The target is a thioredoxin domain-containing protein from Cystobacterineae, and the sequence shown may be one domain of it.

Target sequence: MPLRRDIPLFQLATEDGHERGTRKAWQRREMVVALLHANCEDCQRLHAELEALAPGWHEEEVEAFTVMMPGQPGEPVLPGALKDEQGTVTWKLSECFGRVPGTAVVAVASRFGELYGVVEVHGQPTARVLAEALEWLDLAQRQCGECSAPLWD

The site is mostly helical, spanning target residues Arg45 to Glu60 and Pro125 to Gln141, and mixes alanines and leucines with charged, largely acidic side chains. The binder is a 123-residue nanobody, numbered sequentially rather than by an antibody scheme.

Starting binder: QVQLVESGGGLVQAGGSLRLSCAASGATFRDLITTWFRQAPGKEREFVAAVLRNTDITTYLPSVKGRFTISRDNAKNTVYLQMSSLKPEDTAVYYCGGSKTDSISNPAAFDYWGQGTQVTVSS

Predicted complex (target, then binder):
Amino acid sequence: MPLRRDIPLFQLATEDGHERGTRKAWQRREMVVALLHANCEDCQRLHAELEALAPGWHEEEVEAFTVMMPGQPGEPVLPGALKDEQGTVTWKLSECFGRVPGTAVVAVASRFGELYGVVEVHGQPTARVLAEALEWLDLAQRQCGECSAPLWD
Amino acid sequence: QVQLVESGGGLVQAGGSLRLSCAASGATFRDLITTWFRQAPGKEREFVAAVLRNTDITTYLPSVKGRFTISRDNAKNTVYLQMSSLKPEDTAVYYCGGSKTDSISNPAAFDYWGQGTQVTVSS
């Protein structure tokens, strides 16, 4: 069941300048949105897991976004993550997720932006975070994929 | 010296079933996260299903959920992938991986690998 909230649209760039955003996933792909700290072992581990899943997820009509929350100068970078230097996207996402800004989470939304689930990164093993997120993803895809997918080749 | 050995692959018609097995020696599956990966020609190795260590918690690639079931038999030190309603897009070499750490999908974090078993689904 959706949480009766829509995730905000956003467009951000990676460290090397490649831009990605939710608009290209809109109506096409379920979205997994991770809001993570760069200088945090749990977040680094989770990001590596999501990066390993992402190529196969394109075949499953899923798009993954790692939003790297604002940090201190000189902190490490999550490779391939989207930088939110001003914190604007972090604030909007945290509000949507019902969390204090700075709380690391993985959220799942339908291809129409409907929020299905939010899983906190800290306080449990990374494998448990992913397992729960994947359960939300399965639910989101079952609810939307049959109703909205075009039947064309 | 840990060995993982996959078996049970083969040729099957679409809609059919296969059960893959991954037997371990030198390690105990109860203490590992065990993940089945697959790799189709020209594609990267992708996550299919995992069973978490010391639990009955399982997780799946969305397109296989409901068709595939991963399970662990601790008495036989064997992990299974029961595959049903097979489709041609399931054609791949299936690999069993074991992780001592907190990883389900990142191949670089897996400590043990089997040699792979071929699954071919004809239309």
């Amino acid at each position: 069941m959706p949480l009766r909230r829509d995730i905000p649209l956003f467009q951000l760039a990676t460290e090397d300048g490649h831009e990605r955003g939710t608009r290209k996933a809109w109506q096409r792909r379920e979205m997994v949105v991770a809001l993570l700290h760069a200088n945090c072992e749990d977040c680094q581990r989770l990001h590596a897991e999501l990066e390993a899943l992402a190529p196969g997820w394109h075949e499953e009509e899923v798009e993954a976004f790692t939003v790297m929350m604002p940090g201190q100068p000189g902190e490490p970078v999550l490779p391939g993550a989207l930088k939110d230097e001003q914190g604007t996207v972090t604030w909007k996402l945290s509000e949507c997720f019902g969390r204090v800004p700075g709380t690391a989470v993985v959220a799942v939304a339908s291809r129409f932006g409907e929020l299905y689930g939010v899983v906190e990164v800290h306080g449990q093993p990374t494998a448990r975070v992913l397992a729960e997120a994947l359960e939300w993803l399965d639910l989101a895809q079952r609810q939307c994929g049959e109703c909205s997918a075009p039947l064309w080749d | 010296q840990v060995q993982l050995v996959e078996s049970g692959g083969g040729l099957v018609q679409a809609g059919g079933s296969l059960r893959l097995s991954c037997a371990a020696s030198g390690a105990t599956f109860r203490d590992l996260i065990t993940t089945w990966f697959r790799q189709a020609p020209g594609k990267e190795r992708e996550f299919v299903a995992a069973v978490l260590r010391n639990t009955d918690i399982t997780t799946y690639l969305p397109s296989v959920k409901g068709r595939f079931t991963i399970s662990r038999d601790n008495a036989k030190n064997t992990v299974y992938l029961q595959m049903s309603s097979l489709k041609p897009e399931d054609t791949a070499v299936y690999y069993c991986g074991g992780s001592k750490t907190d990883s389900i999908s990142n191949p670089a974090a897996f400590d043990y690998w089997g040699q792979g078993t071929q699954v071919t689904v004809s239309s």

All structures and binding effects here are computed, and only experiments could confirm them. Each trial is compared with its parent sequence, the highest-ranked design up to that point.

## Trial 1: positions 59, 102, 104 and 105

Thr59Ser, Asp102Asn, Ile104Tyr and Ser105Leu together rank far worse, with no reliable binding position. In the parent, CDR3's Asp102 hydrogen-bonds to the backbone of target Thr126 and Ala127, an arrangement that typically suits a negative charge near a helix start. Binder Thr59, Ile104 and Ser105 touch target Leu134, Leu130 and Leu53, respectively. Lost charge or added bulk could be responsible.

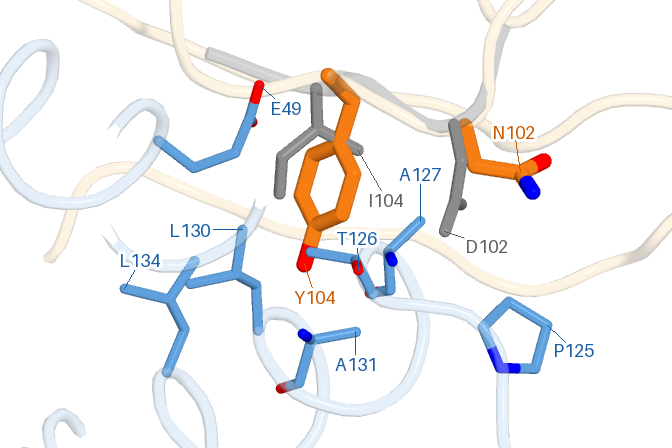
Asp102Asn and Ile104Tyr, overlaid on the parent pose near target Glu49, Thr126 and Leu130, with old side chains gray, new ones orange and target residues blue. Here and below, any dashes link polar atoms that lie close in one sampled model; the text counts only contacts that most of the models share.

## Trial 2: positions 57, 102, 105 and 106

Ile57Leu, Asp102Tyr, Ser105Phe and Asn106Asp are predicted to weaken binding greatly, leaving the placement uncertain. Aromatic rings replace two small hydrogen-bonding side chains. The new Asp106 may also be repelled by target Glu49, which the parent's Asn106 lies against.

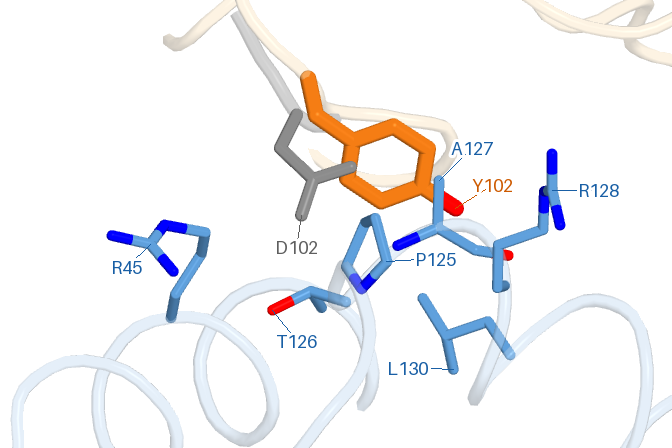
Asp102Tyr, overlaid on the parent pose near target Pro125, Thr126 and Ala127.

## Trial 3: positions 57 and 106

With Ile57Val and Asn106Phe, the nanobody is much less likely to bind, by the model, which cannot place it dependably. Valine shortens the CDR2 side chain resting against target Arg128, while phenylalanine brings a large nonpolar ring beside target Glu49. Either could be costly.

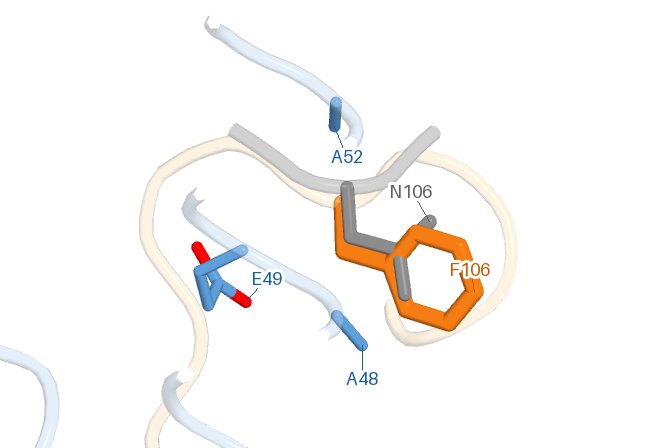
Asn106Phe beside target Ala48, Glu49 and Ala52.

## Trial 4: positions 52 and 57

Leu52Glu with Ile57Arg ranks far worse and yields no trustworthy complex. Both original CDR2 side chains touch target Arg128, and binder Leu52 also covers target Ala127. Glutamate might seem a natural partner for arginine, but the pair trades hydrophobic contact for charges, including a potentially repulsive one at position 57.

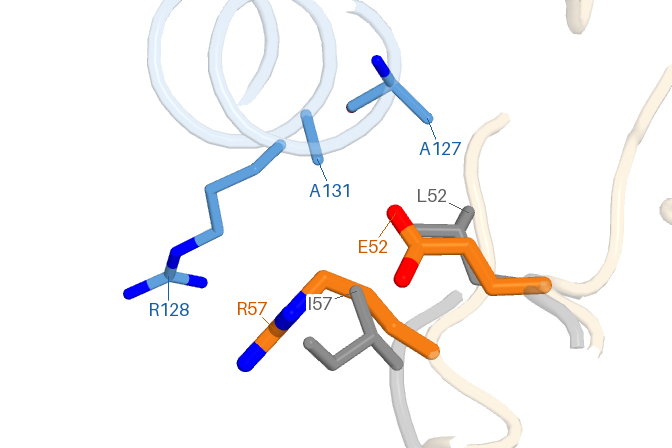
Leu52Glu and Ile57Arg near target Ala127, Arg128 and Ala131.

## Trial 5: positions 30 and 106

Arg30Glu and Asn106Gln are predicted to strengthen binding. The longer Gln106 lies along target Ala48, Glu49 and Ala52 and hydrogen-bonds to Glu49, whereas Asn106 contacted just Glu49, bonding through its backbone. Position 30 in CDR1 has no lasting target contact in either form. The broader contact may help, though the two effects cannot be separated. Both substitutions enter the parent sequence.

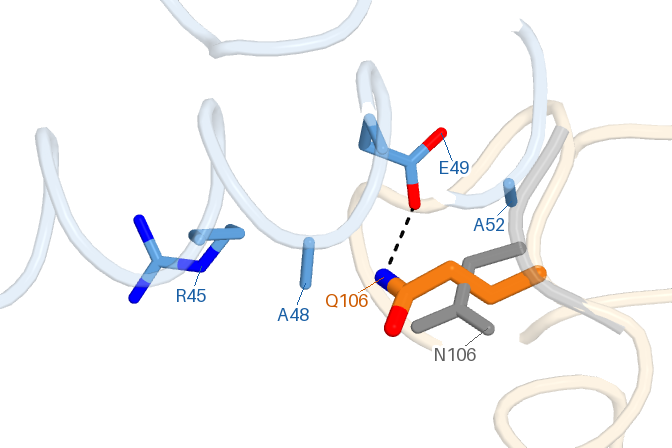
Asn106Gln alongside target Ala48, Glu49 and Ala52.

## Trial 6: positions 58 and 105

Thr58Asp plus Ser105Thr is predicted to be very harmful. Binder position 58 loses its faint contact with target Glu135, which aspartate might repel. Thr105 still bonds to target Glu49, though no longer to its backbone, and reaches target Ala52. The nanobody shifts, gaining some contacts but losing others, including the salt bridge from its Lys43 to target Glu59. Threonine's extra methyl group may contribute to that shift.

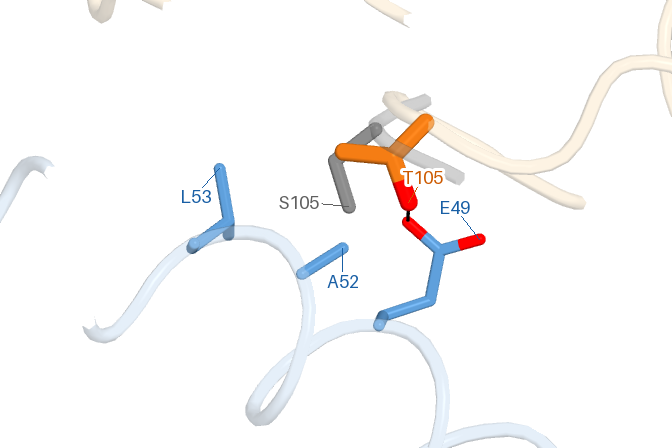
Ser105Thr near target Glu49, Ala52 and Leu53.

## Trial 7: positions 59 and 103

The variant carrying Thr59Ser and Ser103Asp ranks far worse, without a credible docked position. Serine removes a methyl group from the residue facing target Ala131 and Leu134. Aspartate replaces a hydrogen-bond partner of target Glu49 with a like charge, so repulsion is plausible.

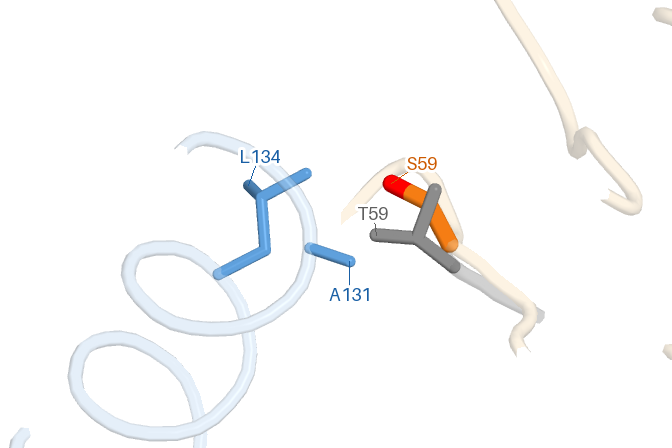
Thr59Ser, overlaid on the parent pose beside target Ala131 and Leu134.

## Trial 8: positions 52 and 105

Leu52Phe and Ser105Gly make binding much less likely, by the model, and the complex is poorly defined. Phenylalanine may be too bulky against target Ala127 and Arg128. Glycine removes the side chain that meets target Leu53 and could loosen CDR3.

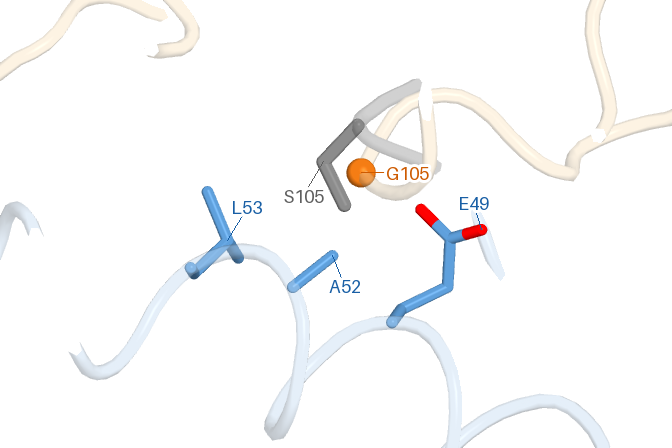
Ser105Gly, overlaid on the parent pose near target Glu49, Ala52 and Leu53.

## Trial 9: positions 55, 100, 105 and 106

Thr55Ser, Lys100Glu, Ser105Ala and Gln106Asn together rank better. Ala105 gives up serine's hydroxyl bonding but keeps its backbone bond to target Glu49 and its contact with target Leu53, suggesting that the hydroxyl is dispensable. The restored Asn106 touches target Ala48 and again bonds to Glu49 through its backbone. Binder positions 55 and 100 have no persistent target contacts before or after, and the source of the gain is unclear. All four substitutions pass into the parent sequence.

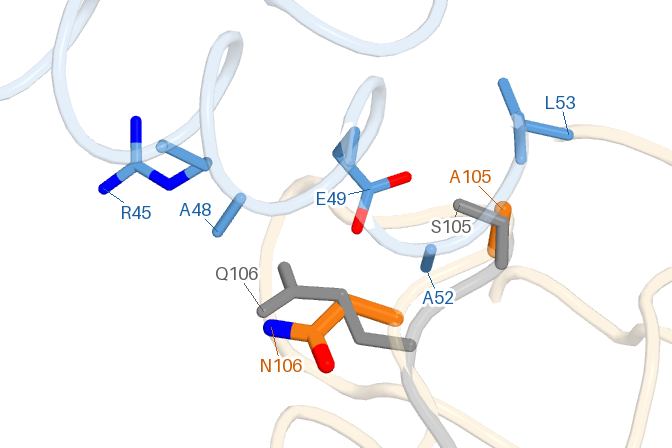
Ser105Ala and Gln106Asn near target Ala48, Glu49 and Leu53.

## Trial 10: positions 52 and 105

For Leu52Lys with Ala105Val, the prediction is much weaker binding. Lys52 loses leucine's contacts with target Ala127 and Arg128, perhaps through charge repulsion. Val105 extends its contacts to target Leu130, yet the framework's Pro62 and Ser63 let go of target Glu60. Extra local contact evidently need not improve the whole interface.

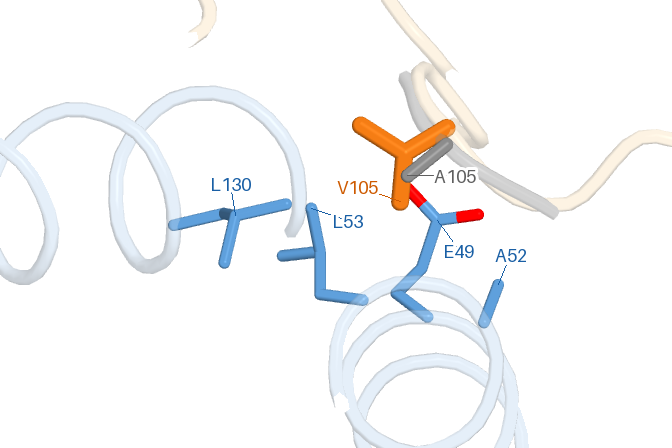
Ala105Val among target Glu49, Leu53 and Leu130.

## Trial 11: positions 104 and 106

Ile104Phe and Asn106Val rank worse. Phe104 keeps isoleucine's contacts and also reaches target Leu53 and Leu134, while Val106 retains asparagine's partners. However, binder Ser63 again loses its hydrogen bonds to target Glu60. A larger ring between the helices may alter how the framework sits.

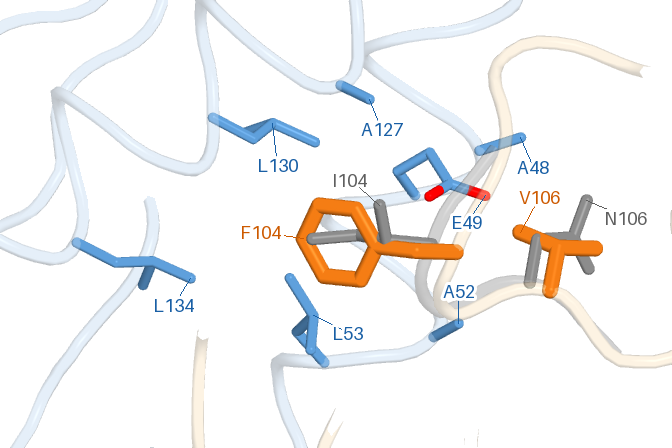
Ile104Phe and Asn106Val near target Glu49, Leu53, Leu130 and Leu134.

## Trial 12: positions 52, 102, 104 and 105

Combining Leu52Gly, Asp102Glu, Ile104Leu and Ala105Leu is predicted to be strongly harmful, and no convincing binding arrangement emerges. Glycine strips away the side chain covering target Ala127. Glu102 keeps the charge but may overreach the target backbone at Thr126 and Ala127, while the leucines reshape the CDR3 surface facing target Leu53 and Leu130.

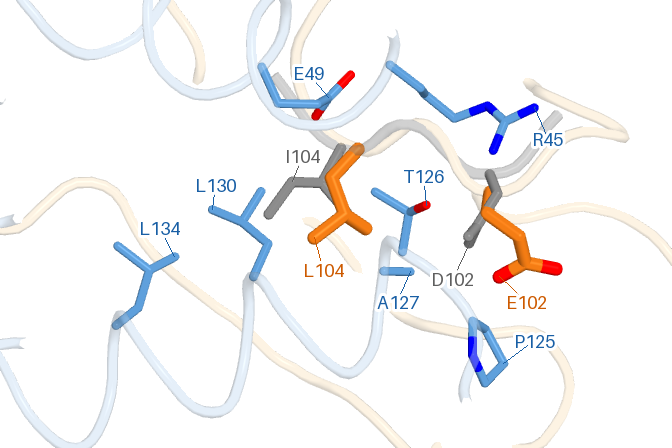
Asp102Glu and Ile104Leu near target Thr126, Ala127 and Leu130.

## Trial 13: positions 33, 59, 102 and 107

Ile33Leu, Thr59His, Asp102Ser and Pro107Tyr rank far below the parent sequence, with the placement unresolved. The parent's Ile33 and Pro107 only graze target Ala127 and Ala52, respectively, though proline may hold CDR3 in shape. Histidine adds bulk near target Leu134, and serine removes the carboxylate beside target Thr126. No single cause stands out.

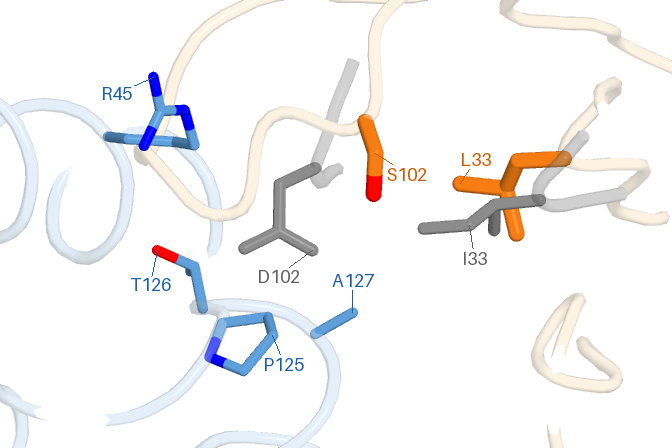
Asp102Ser and Ile33Leu, overlaid on the parent pose near target Pro125, Thr126 and Ala127.

## Trial 14: positions 57 and 106

Ile57Leu and Asn106Ala are predicted to weaken binding sharply. Leu57 still meets target Arg128, and Ala106 keeps its contacts with target Ala48 and Glu49. The losses lie elsewhere, in the hydrogen bonds from binder Ser63 to target Glu60 and from binder Ser103 to target Glu49. Asparagine's amide may help organize CDR3, but the local contacts do not explain the drop.

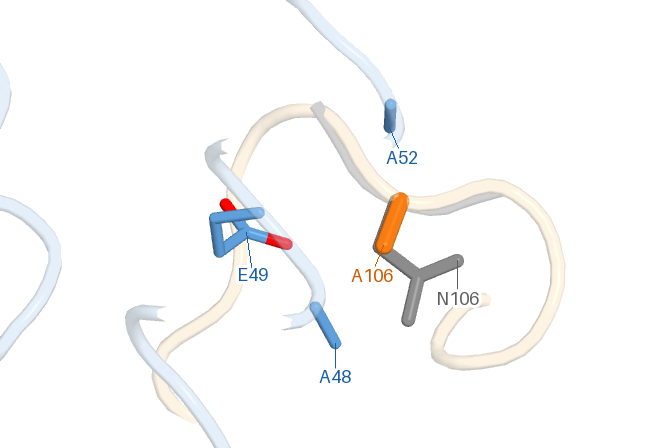
Asn106Ala beside target Ala48, Glu49 and Ala52.

## Trial 15: positions 99 and 101

Ser99Asn with Thr101Gly is predicted to be helpful. Neither CDR3 position holds a stable target contact before or after, and binder Asp102 loses its close contact with target Ala127 while keeping the hydrogen bond. Glycine might ease the loop's turn, though the contacts give no explanation. Both substitutions are kept.

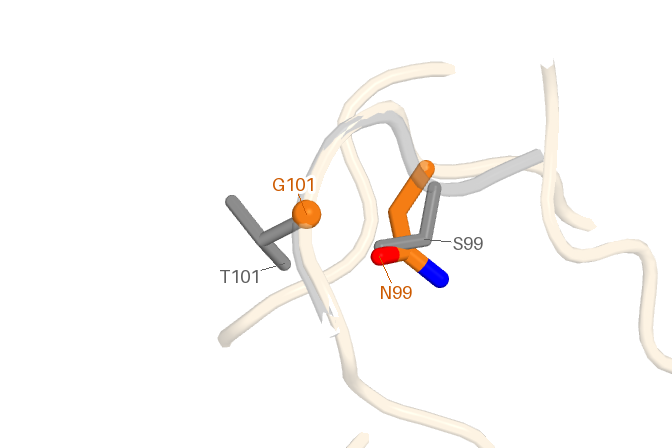
Ser99Asn and Thr101Gly, with no target residue close enough to be drawn.

## The resulting design

The trial 15 variant is the best overall, ranking far better than the start with a confidently predicted interface. It carries Arg30Glu, Thr55Ser, Ser99Asn, Lys100Glu, Thr101Gly and Ser105Ala, of which only the last consistently touches the target.

Final binder: QVQLVESGGGLVQAGGSLRLSCAASGATFEDLITTWFRQAPGKEREFVAAVLRNSDITTYLPSVKGRFTISRDNAKNTVYLQMSSLKPEDTAVYYCGGNEGDSIANPAAFDYWGQGTQVTVSS

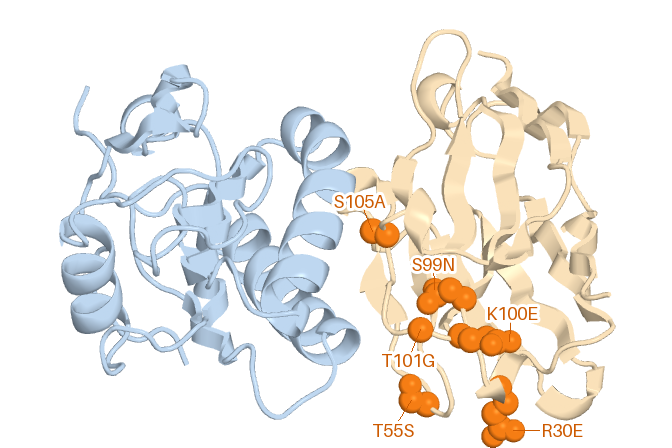
The whole final complex, with the target pale blue, the binder pale orange and side chains that differ from the start as orange spheres.

## What the target wants

Because every trial combines substitutions, individual preferences remain inferences. In CDR3, the predictions favor Asp102 against the target backbone at Thr126 and Ala127, an aliphatic Ile104 against target Leu130, and a small alanine or serine at 105 against target Leu53. Binder residues 103 to 106 hydrogen-bond to target Glu49, largely through their backbone, with serine favored at 103 and an amide side chain at 106.

In CDR2, they favor hydrophobic Leu52 and Ile57 against target Arg128, and Thr59 against target Ala131 and Leu134. The framework, never varied, adds Phe47 against target Leu53, Leu61 through Ser63 against target Glu60, and Lys65 in salt bridges with target Glu135 and Asp138.

The predictions argue against charges at binder positions 52 and 57, acids facing target Glu49, replacing Asp102, and glycine or anything larger than serine at 105. They favor conserving this contact surface, including Ser63's hydrogen bonds, while varying the loop positions around it.